Designing a minibinder against Ycf3

This site on Ycf3, a photosystem I assembly protein from Synechococcus sp., poses a mixed chemical problem. Its helices present aromatic and aliphatic side chains among charged ones, so a binder has to cover greasy surface without stranding charges away from water.

Target sequence: MPRSNRNDNFIDKSFTVMADLIVKLLPINARAKEAYVYYRDGLSAQNDGDYAEALENYEESLKLEENAIDRGETLKNIAIIYMSNGEEERALETYQKALDENPKQPSCLKNMGLIYEKRGRTAEEEGRRDDADGWFDQAANVWTQAVRLNPGGYLDIENWLKSTGRSNVDVYF

Starting minibinder, 88 residues: MRDRAIRALDRLSALYARYSDGLTRAQFRELNKLALRGLERIFASGGEDGREIFRRLRARRGDDESLPFSPADFRFLKRKVRRRFPDE

The predicted pose of the binder on its target:
């Protein structure tokens, strides 16, 4: 019997058996299961562009979520909706709440930096150089944190930090 | 190797469909870890193309490790299997 044939058969069976064991052996938490249904429905509505329905489902999910990682991820998606709707201050506040629950979310930091960088560009185009620098400094602050959490995953951000002279935040010597 | 990898991907897809309503996010995180380990074995002769496949999967998922693999994810993976093992 070919060895590759034997290994492929074992891989097929191992996936199914181990996945079934994981499902059966994890503790059943009815509240967490109900929260997931709302979270999933919120994701579906968000993907369809139905932001009002998405927010309603995410708020119901949050009421049931006791796990900080879950709450942080749900809050991140809420913030993305606010950002998509142009509600930038509400988005920034909600991204911060998401990071308060789960600090290991570099996408929150990345998206906050996009808001700040855009404000910097707008101020620059309007001739407000000191305001622009302030916004670019805020973008650099959150983007440096995102790069630290996911090194090599944000090469465009790393290039921006270097090209603007802001790559020495939390500098190593 | 191609046909077995496709069958494994189909079984994973069926598993996610079977449990789509019945798991917590913590359970999905553990199921996703298992799926990723199995995918690594499928693409173990991996080189640059294998690393690119996993980079794209991680980019699709972002920070949310509880996001279940979707039918689109499995269609993407099956395309990559067919390209990697064209004459099976």
């Amino acid at each position: 019997m070919p060895r590759s044939n034997r290994n492929d058969n074992f891989i097929d069976k191992s996936f199914t058996v181990m996945a079934d064991l994981i499902v059966k052996l994890l503790p059943i938490n009815a509240r967490a299961k109900e929260a997931y249904v709302y979270y999933r429905d919120g994701l579906s509505a968000q993907n369809d562009g139905d932001y009002a329905e998405a927010l309603e489902n995410y708020e119901e999910s949050l009421k049931l979520e006791e796990n900080a990682i879950d709450r942080g991820e749900t809050l991140k998606n809420i913030a993305i909706i606010y950002m998509s709707n142009g509600e930038e201050e509400r988005a920034l506040e909600t991204y911060q709440k998401a990071l308060d629950e789960n600090p290991k979310q570099p996408s929150c930091l990345k998206n906050m930096g996009l808001i700040y960088e855009k404000r910097g560009r707008t101020a620059e185009e309007e001739g407000r150089r000191d305001d622009a620098d302030g916004w670019f400094d805020q973008a650099a602050n959150v983007w440096t944190q995102a790069v630290r959490l996911n090194p090599g995953g944000y090469l465009d951000i790393e290039n921006w930090l270097k090209s603007t002279g802001r790559s020495n935040v939390d500098v190593y010597f | 190797m191609r046909d077995r990898a496709i069958r494994a991907l189909d079984r994973l897809s069926a598993l996610y469909a079977r449990y789509s309503d019945g798991l917590t996010r913590a359970q999905f995180r553990e199921l996703n870890k298992l799926a990723l380990r199995g995918l690594e074995r499928i693409f173990a002769s991996g080189g640059e193309d294998g690393r690119e496949i996993f980079r794209r999967l991680r980019a699709r998922r972002g920070d949310d490790e509880s996001l279940p693999f979707s039918p689109a994810d499995f269609r993407f993976l099956k395309r990559k299997v067919r390209r990697r093992f064209p004459d099976e």

All structures and outcomes here are computed, not measured, with each effect inferred by comparing predicted interfaces. Every variant is made from the best design so far, called the template. Residues belong to the binder unless marked as the target's.

1. After R4Y+F28W+D63L+P68Y, the binder is predicted to bind far more loosely. In the template, R4 forms a salt bridge with target D8, D63 hydrogen-bonds to target S107, and F28 rests on target Y36, which P68 only grazes. The variant has no reliable docking position. Losing the polar links or adding bulk could be responsible, but no single mutation can be blamed.

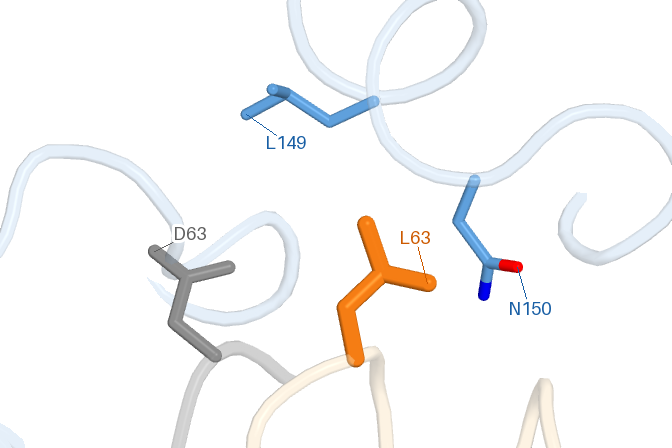
D63L near target L149 and N150, with the old binder laid onto the new pose, the old side chain gray, the new one orange and target residues blue. Each close-up shows one of several predicted models, with close polar atoms joined by dashes; the discussion ignores those that don't recur across predictions.

2. For the L34V variant, the predicted strength of binding persists. Leucine on helix 2 touches target M18, A19 and I22, while valine touches target F15 and M18. Either aliphatic group apparently suits this hydrophobic patch, and the template stays.

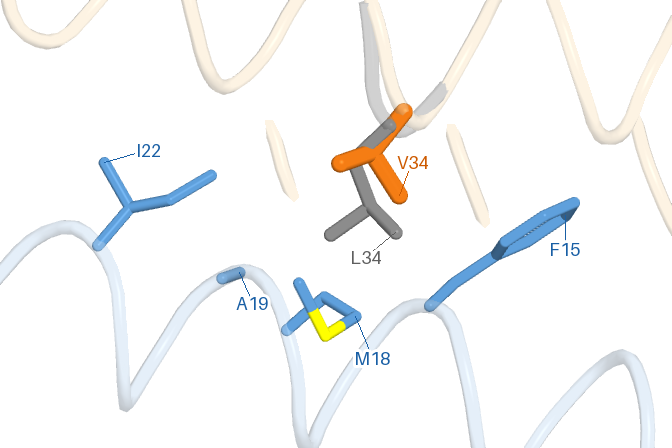
L34V beside target F15, M18, A19 and I22.

3. The G38R variant is expected to bind slightly more tightly than the template. Glycine makes no steady contact, whereas arginine pairs with target D12 and lies against target F15. Its charged tip and long stem plausibly suit an acid next to a ring. G38R is carried forward.

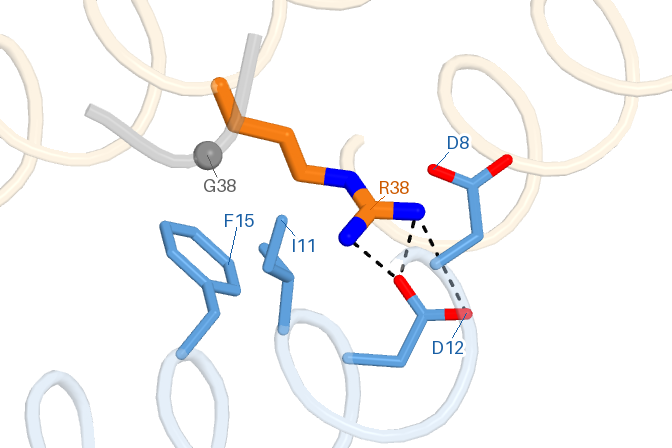
G38R with target D8, I11, D12 and F15.

4. Due to R7L+R25K+Q27M+R38M, the modelled interaction is severely undermined. In the template, R25 lies against target Y36 and Y39 and pairs with target E65, D70 and E73. Q27 hydrogen-bonds to the target backbone, R38 pairs with target D12, and R7 is peripheral. Methionine cannot replace those polar bonds, but without a credible pose the cause remains open.

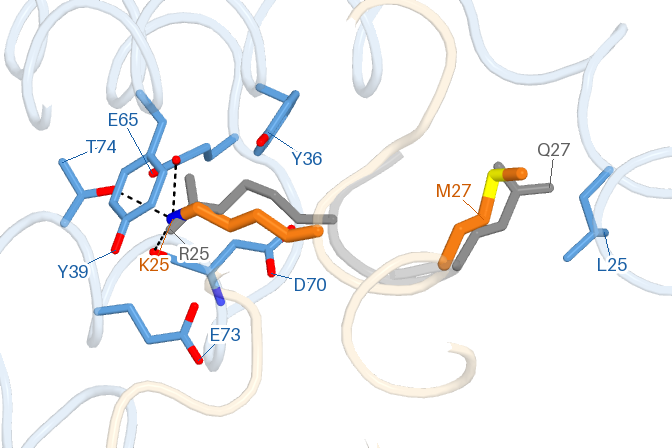
R25K and Q27M with target L25, Y36, Y39, E65, D70 and E73.

5. After R25F+F28Q+E30L+L34V, the binder is predicted to bind tighter. F25 gives up arginine's salt bridges but keeps contact with target Y36, Y39 and D70, and also packs against target A35 and E65. Q28 stays on target Y36 and adds a hydrogen bond to it. L30 puts a nonpolar group in place of an acid against target I22, and V34 covers target F15 and M18. Burying less charge may explain the gain, though the credit cannot be divided here. All four mutations enter the template.

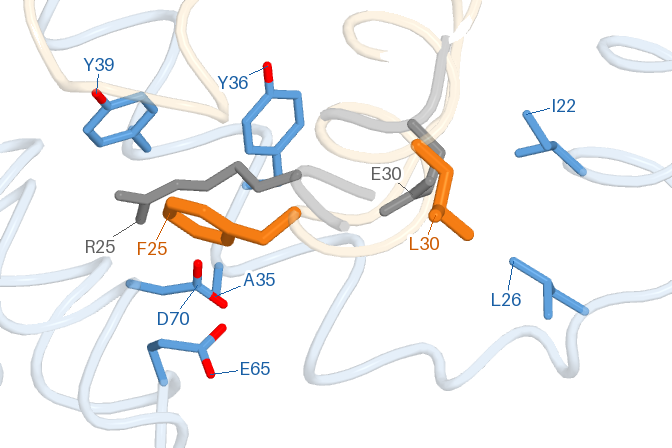
R25F and E30L with target I22, L26, A35, Y36, Y39, E65 and D70.

6. For the S45R variant, the computed strength of binding holds about level. Neither side chain makes steady contact from this part of helix 2, so the added charge seems to have no partner. The template keeps serine.

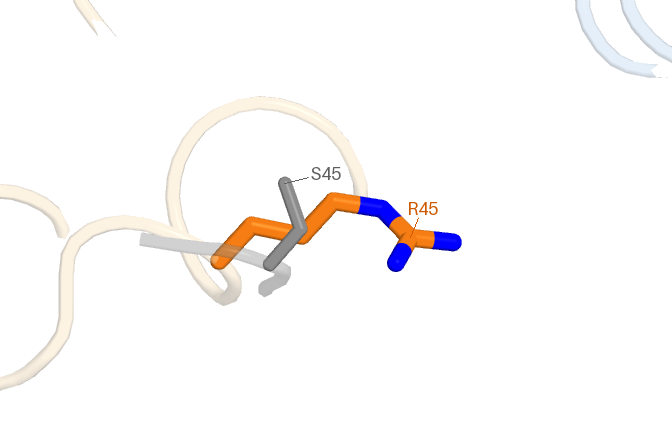
S45R, with no target residue close enough to draw.

7. The F25V variant is predicted to bind far less tightly than the template. The model can no longer place the binder with confidence. A short, branched valine probably cannot fill the space that phenylalanine occupies against target A35, Y36 and Y39.

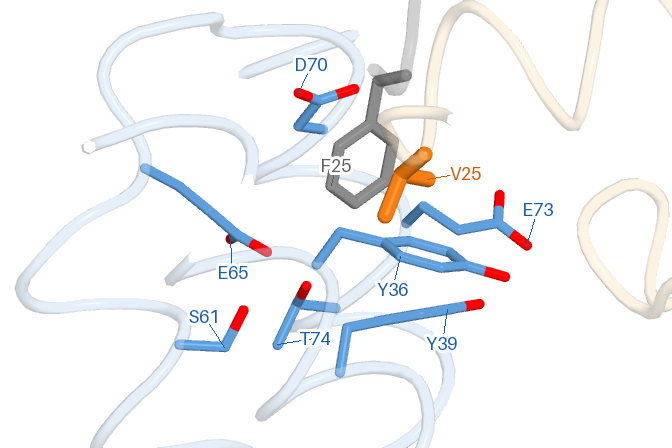
F25V with target Y36, Y39, E65 and D70.

8. Due to T24L, the predicted interaction is greatly weakened. T24 sits in the loop just before helix 2, against target A32 and K33, and the leucine variant yields no dependable pose. Leucine may be too bulky here, or may lack a polar group needed to cap the helix.

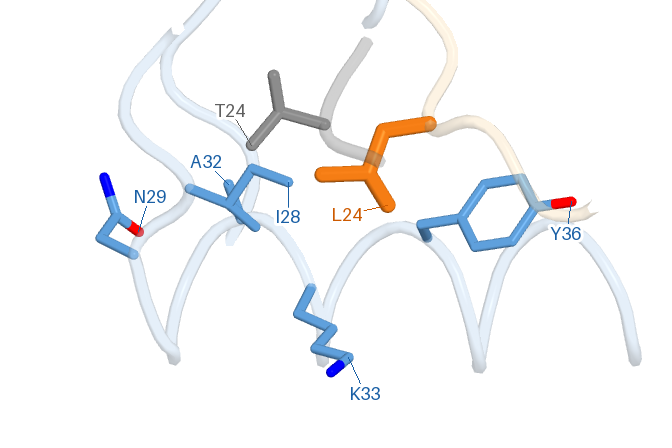
T24L beside target N29, A32, K33 and Y36.

9. After F25R, the binder is expected to bind more loosely. The restored arginine still touches target Y36 and Y39 and forms a salt bridge with target D70, but the packing against target A35 and E65 is gone. This reversion isolates position 25, and suggests that an aromatic ring is worth more here than an ion pair, despite the nearby acids. F25 stays.

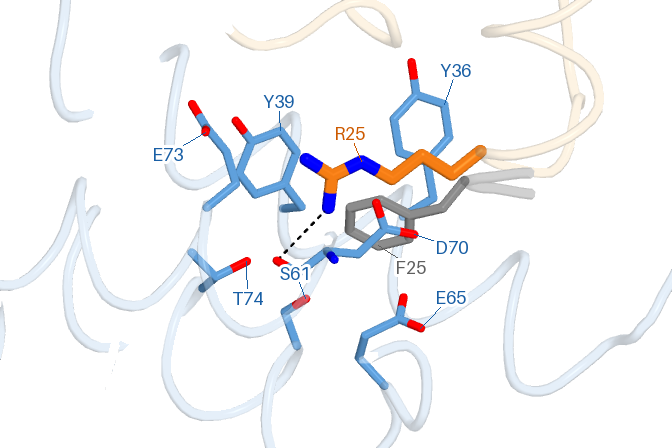
F25R among target Y36, Y39, E65, D70 and E73.

10. For the R7S variant, modelled binding strength is essentially unchanged. R7 on helix 1 has no steady partner, and serine gains a hydrogen bond to target R3. Meanwhile, binder R11 comes close to that same positive charge, which may offset the gain. The mutation is not kept.

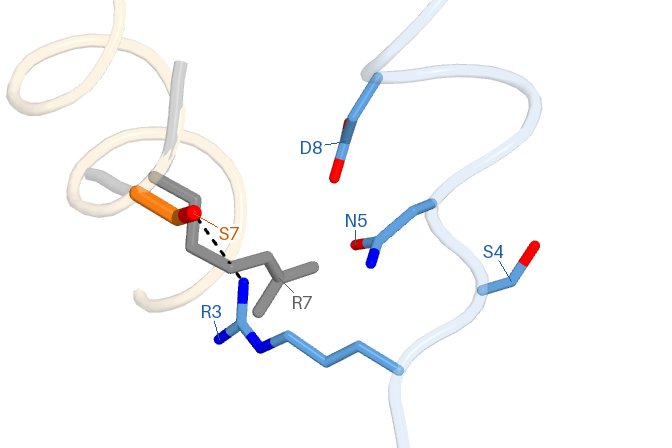
R7S with target R3, S4, N5 and D8.

11. The L67P variant is predicted to bind more tightly than the template. Both side chains touch target L43 from a binder loop, but with proline the neighbouring S66 also packs against target Y39. Proline restricts the backbone and may hold the loop in a shape that fits, although the modest contact changes do not establish this. L67P joins the template.

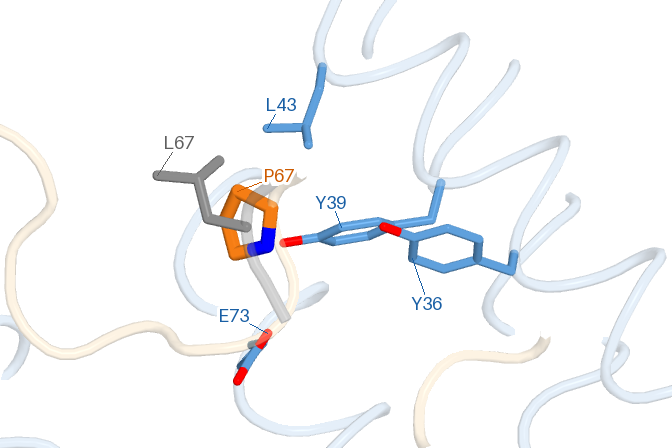
L67P with target Y36, Y39, L43 and E73.

12. Due to R11E+Y19H+F25P+D63E, the computed interaction is badly undermined. No trustworthy pose emerges. The mutations put an acid where R11 meets target D8, replace the tyrosine that hydrogen-bonds to target D20, remove the F25 ring and lengthen the side chain that bonds to target S107. Any of these could contribute.

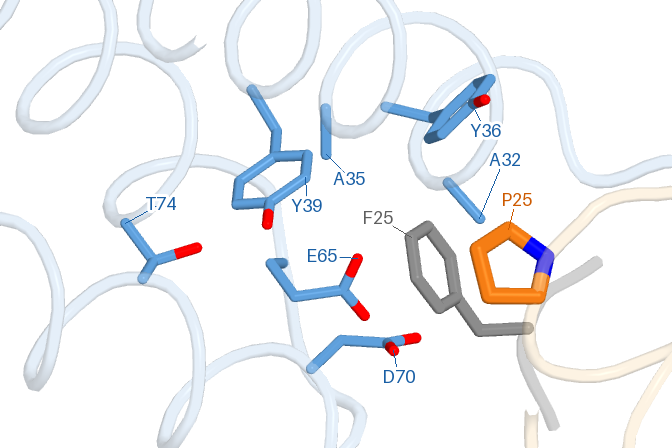
F25P with target A35, Y36, Y39, E65 and D70.

13. After T24A+Q28Y+D63H+S66Y, the binder is predicted to bind much more loosely. In the template, T24 touches target A32 and K33, while Q28, D63 and S66 hydrogen-bond to target Y36, S107 and E73, respectively. Rings may crowd these polar contacts, but the variant's placement is too uncertain to tell.

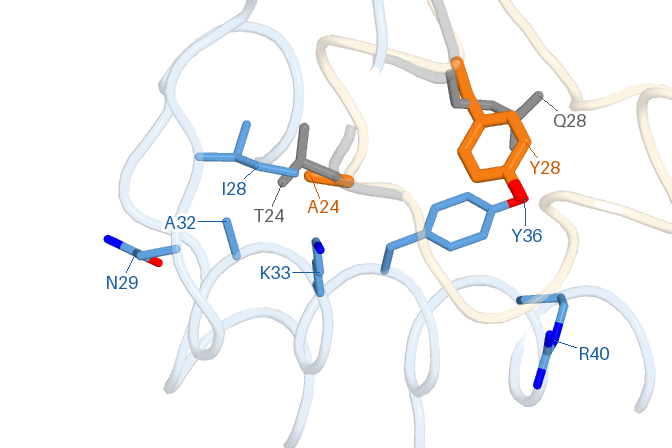
T24A and Q28Y with target N29, A32, K33, Y36 and R40.

14. For the F25P variant, the expected strength of binding shrinks sharply. This mutation alone is enough to leave the complex ill-defined. Proline offers no aromatic face to target Y36 and Y39, and it may also alter the start of helix 2.

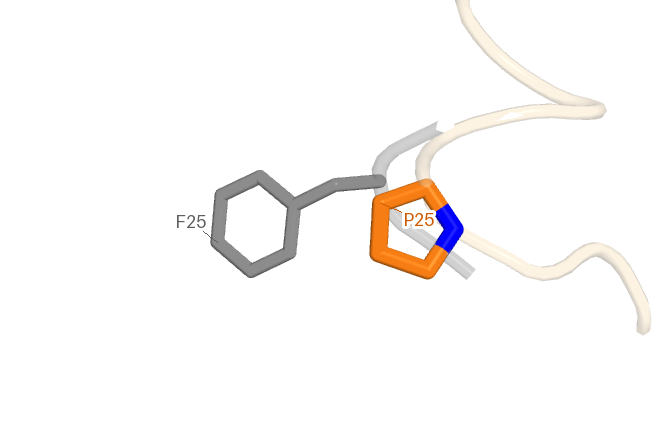
F25P, with the old binder laid onto the new pose and no target residue close enough to draw.

15. The T24D variant is predicted to bind about as tightly as the template. Aspartate keeps the contacts with target A32 and K33 and adds a hydrogen bond to the backbone of target N29. Like threonine, and unlike leucine, it is short, polar and good at capping helices, which may be why it is tolerated. The template retains T24.

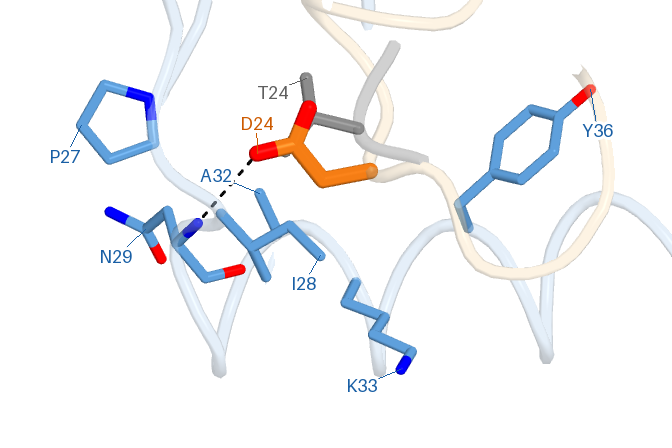
T24D beside target N29, A32, K33 and Y36.

16. Due to T24S+Q28L+V34I+P67L, the modelled interaction is strongly undermined. Q28L removes the group that hydrogen-bonds to target Y36, and P67L undoes an earlier gain. The changes at 24, beside target A32, and at 34, beside target F15 and M18, are chemically milder. With no reliable pose, their effects cannot be separated.

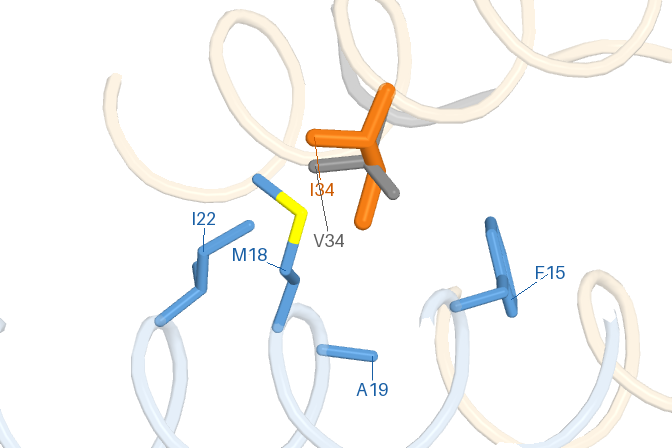
V34I with target F15, M18, A19 and I22.

17. After F25R, now in the template carrying P67, the binder is predicted to bind far more loosely. The ring against target Y36 and Y39 is lost again, and this time no convincing pose remains. The direction matches variant 9, but the contacts do not explain the larger penalty.

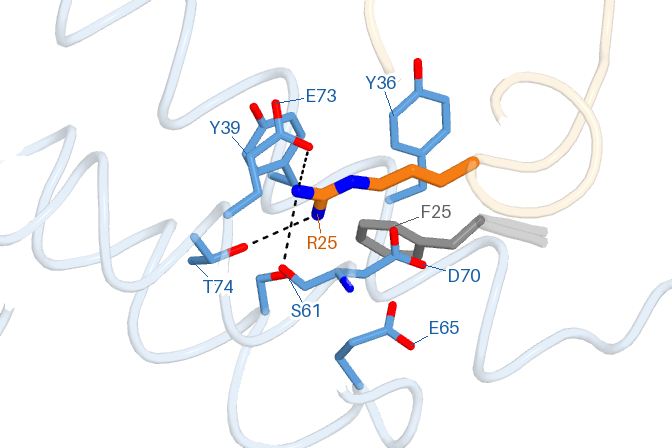
F25R with target Y36, Y39, E65, D70 and E73.

The best design overall is variant 11, which carries R25F+F28Q+E30L+L34V+G38R+L67P. It is predicted to bind far more tightly than the starting design, with moderate confidence in the modelled interface.

Final sequence: MRDRAIRALDRLSALYARYSDGLTFAQQRLLNKVALRRLERIFASGGEDGREIFRRLRARRGDDESPPFSPADFRFLKRKVRRRFPDE

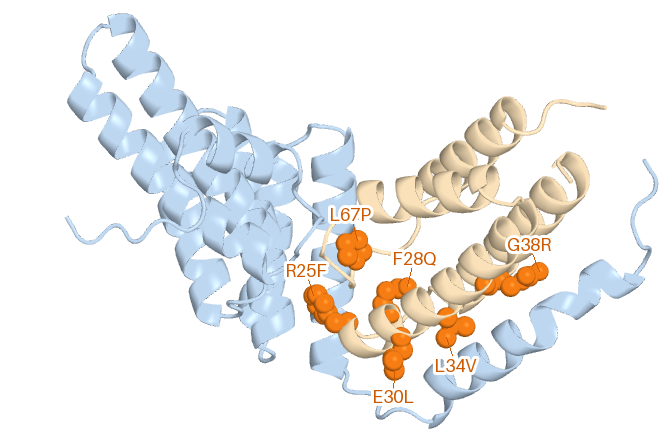
The whole final complex, with the target pale blue, the binder pale orange and side chains that differ from the start as orange spheres.

The predictions most clearly favor phenylalanine at binder position 25, set against target A35, Y36 and Y39. They also favor proline at 67 beside target L43, and a short polar residue at 24, either threonine or aspartate. Arginine at 38 gives a slight predicted gain, although its contacts do not persist in the final model.

Around these positions, the preferred design covers target F15, M18, A19 and I22 with largely nonpolar side chains, including L12, L15, L30, L31 and V34. Y19, Q28, D63 and S66 supply hydrogen bonds to target D20, Y36, S107 and E73. Of this group, only position 34 is tested alone, and leucine and valine fare alike there. The mutations at 7 and 45 make little difference.

The predictions argue against valine, proline or arginine at 25, against leucine at 24, and, with less certainty about the cause, against replacing several hydrogen-bonding residues at once. Even beside target E65 and D70, they prefer aromatic packing to simple charge matching.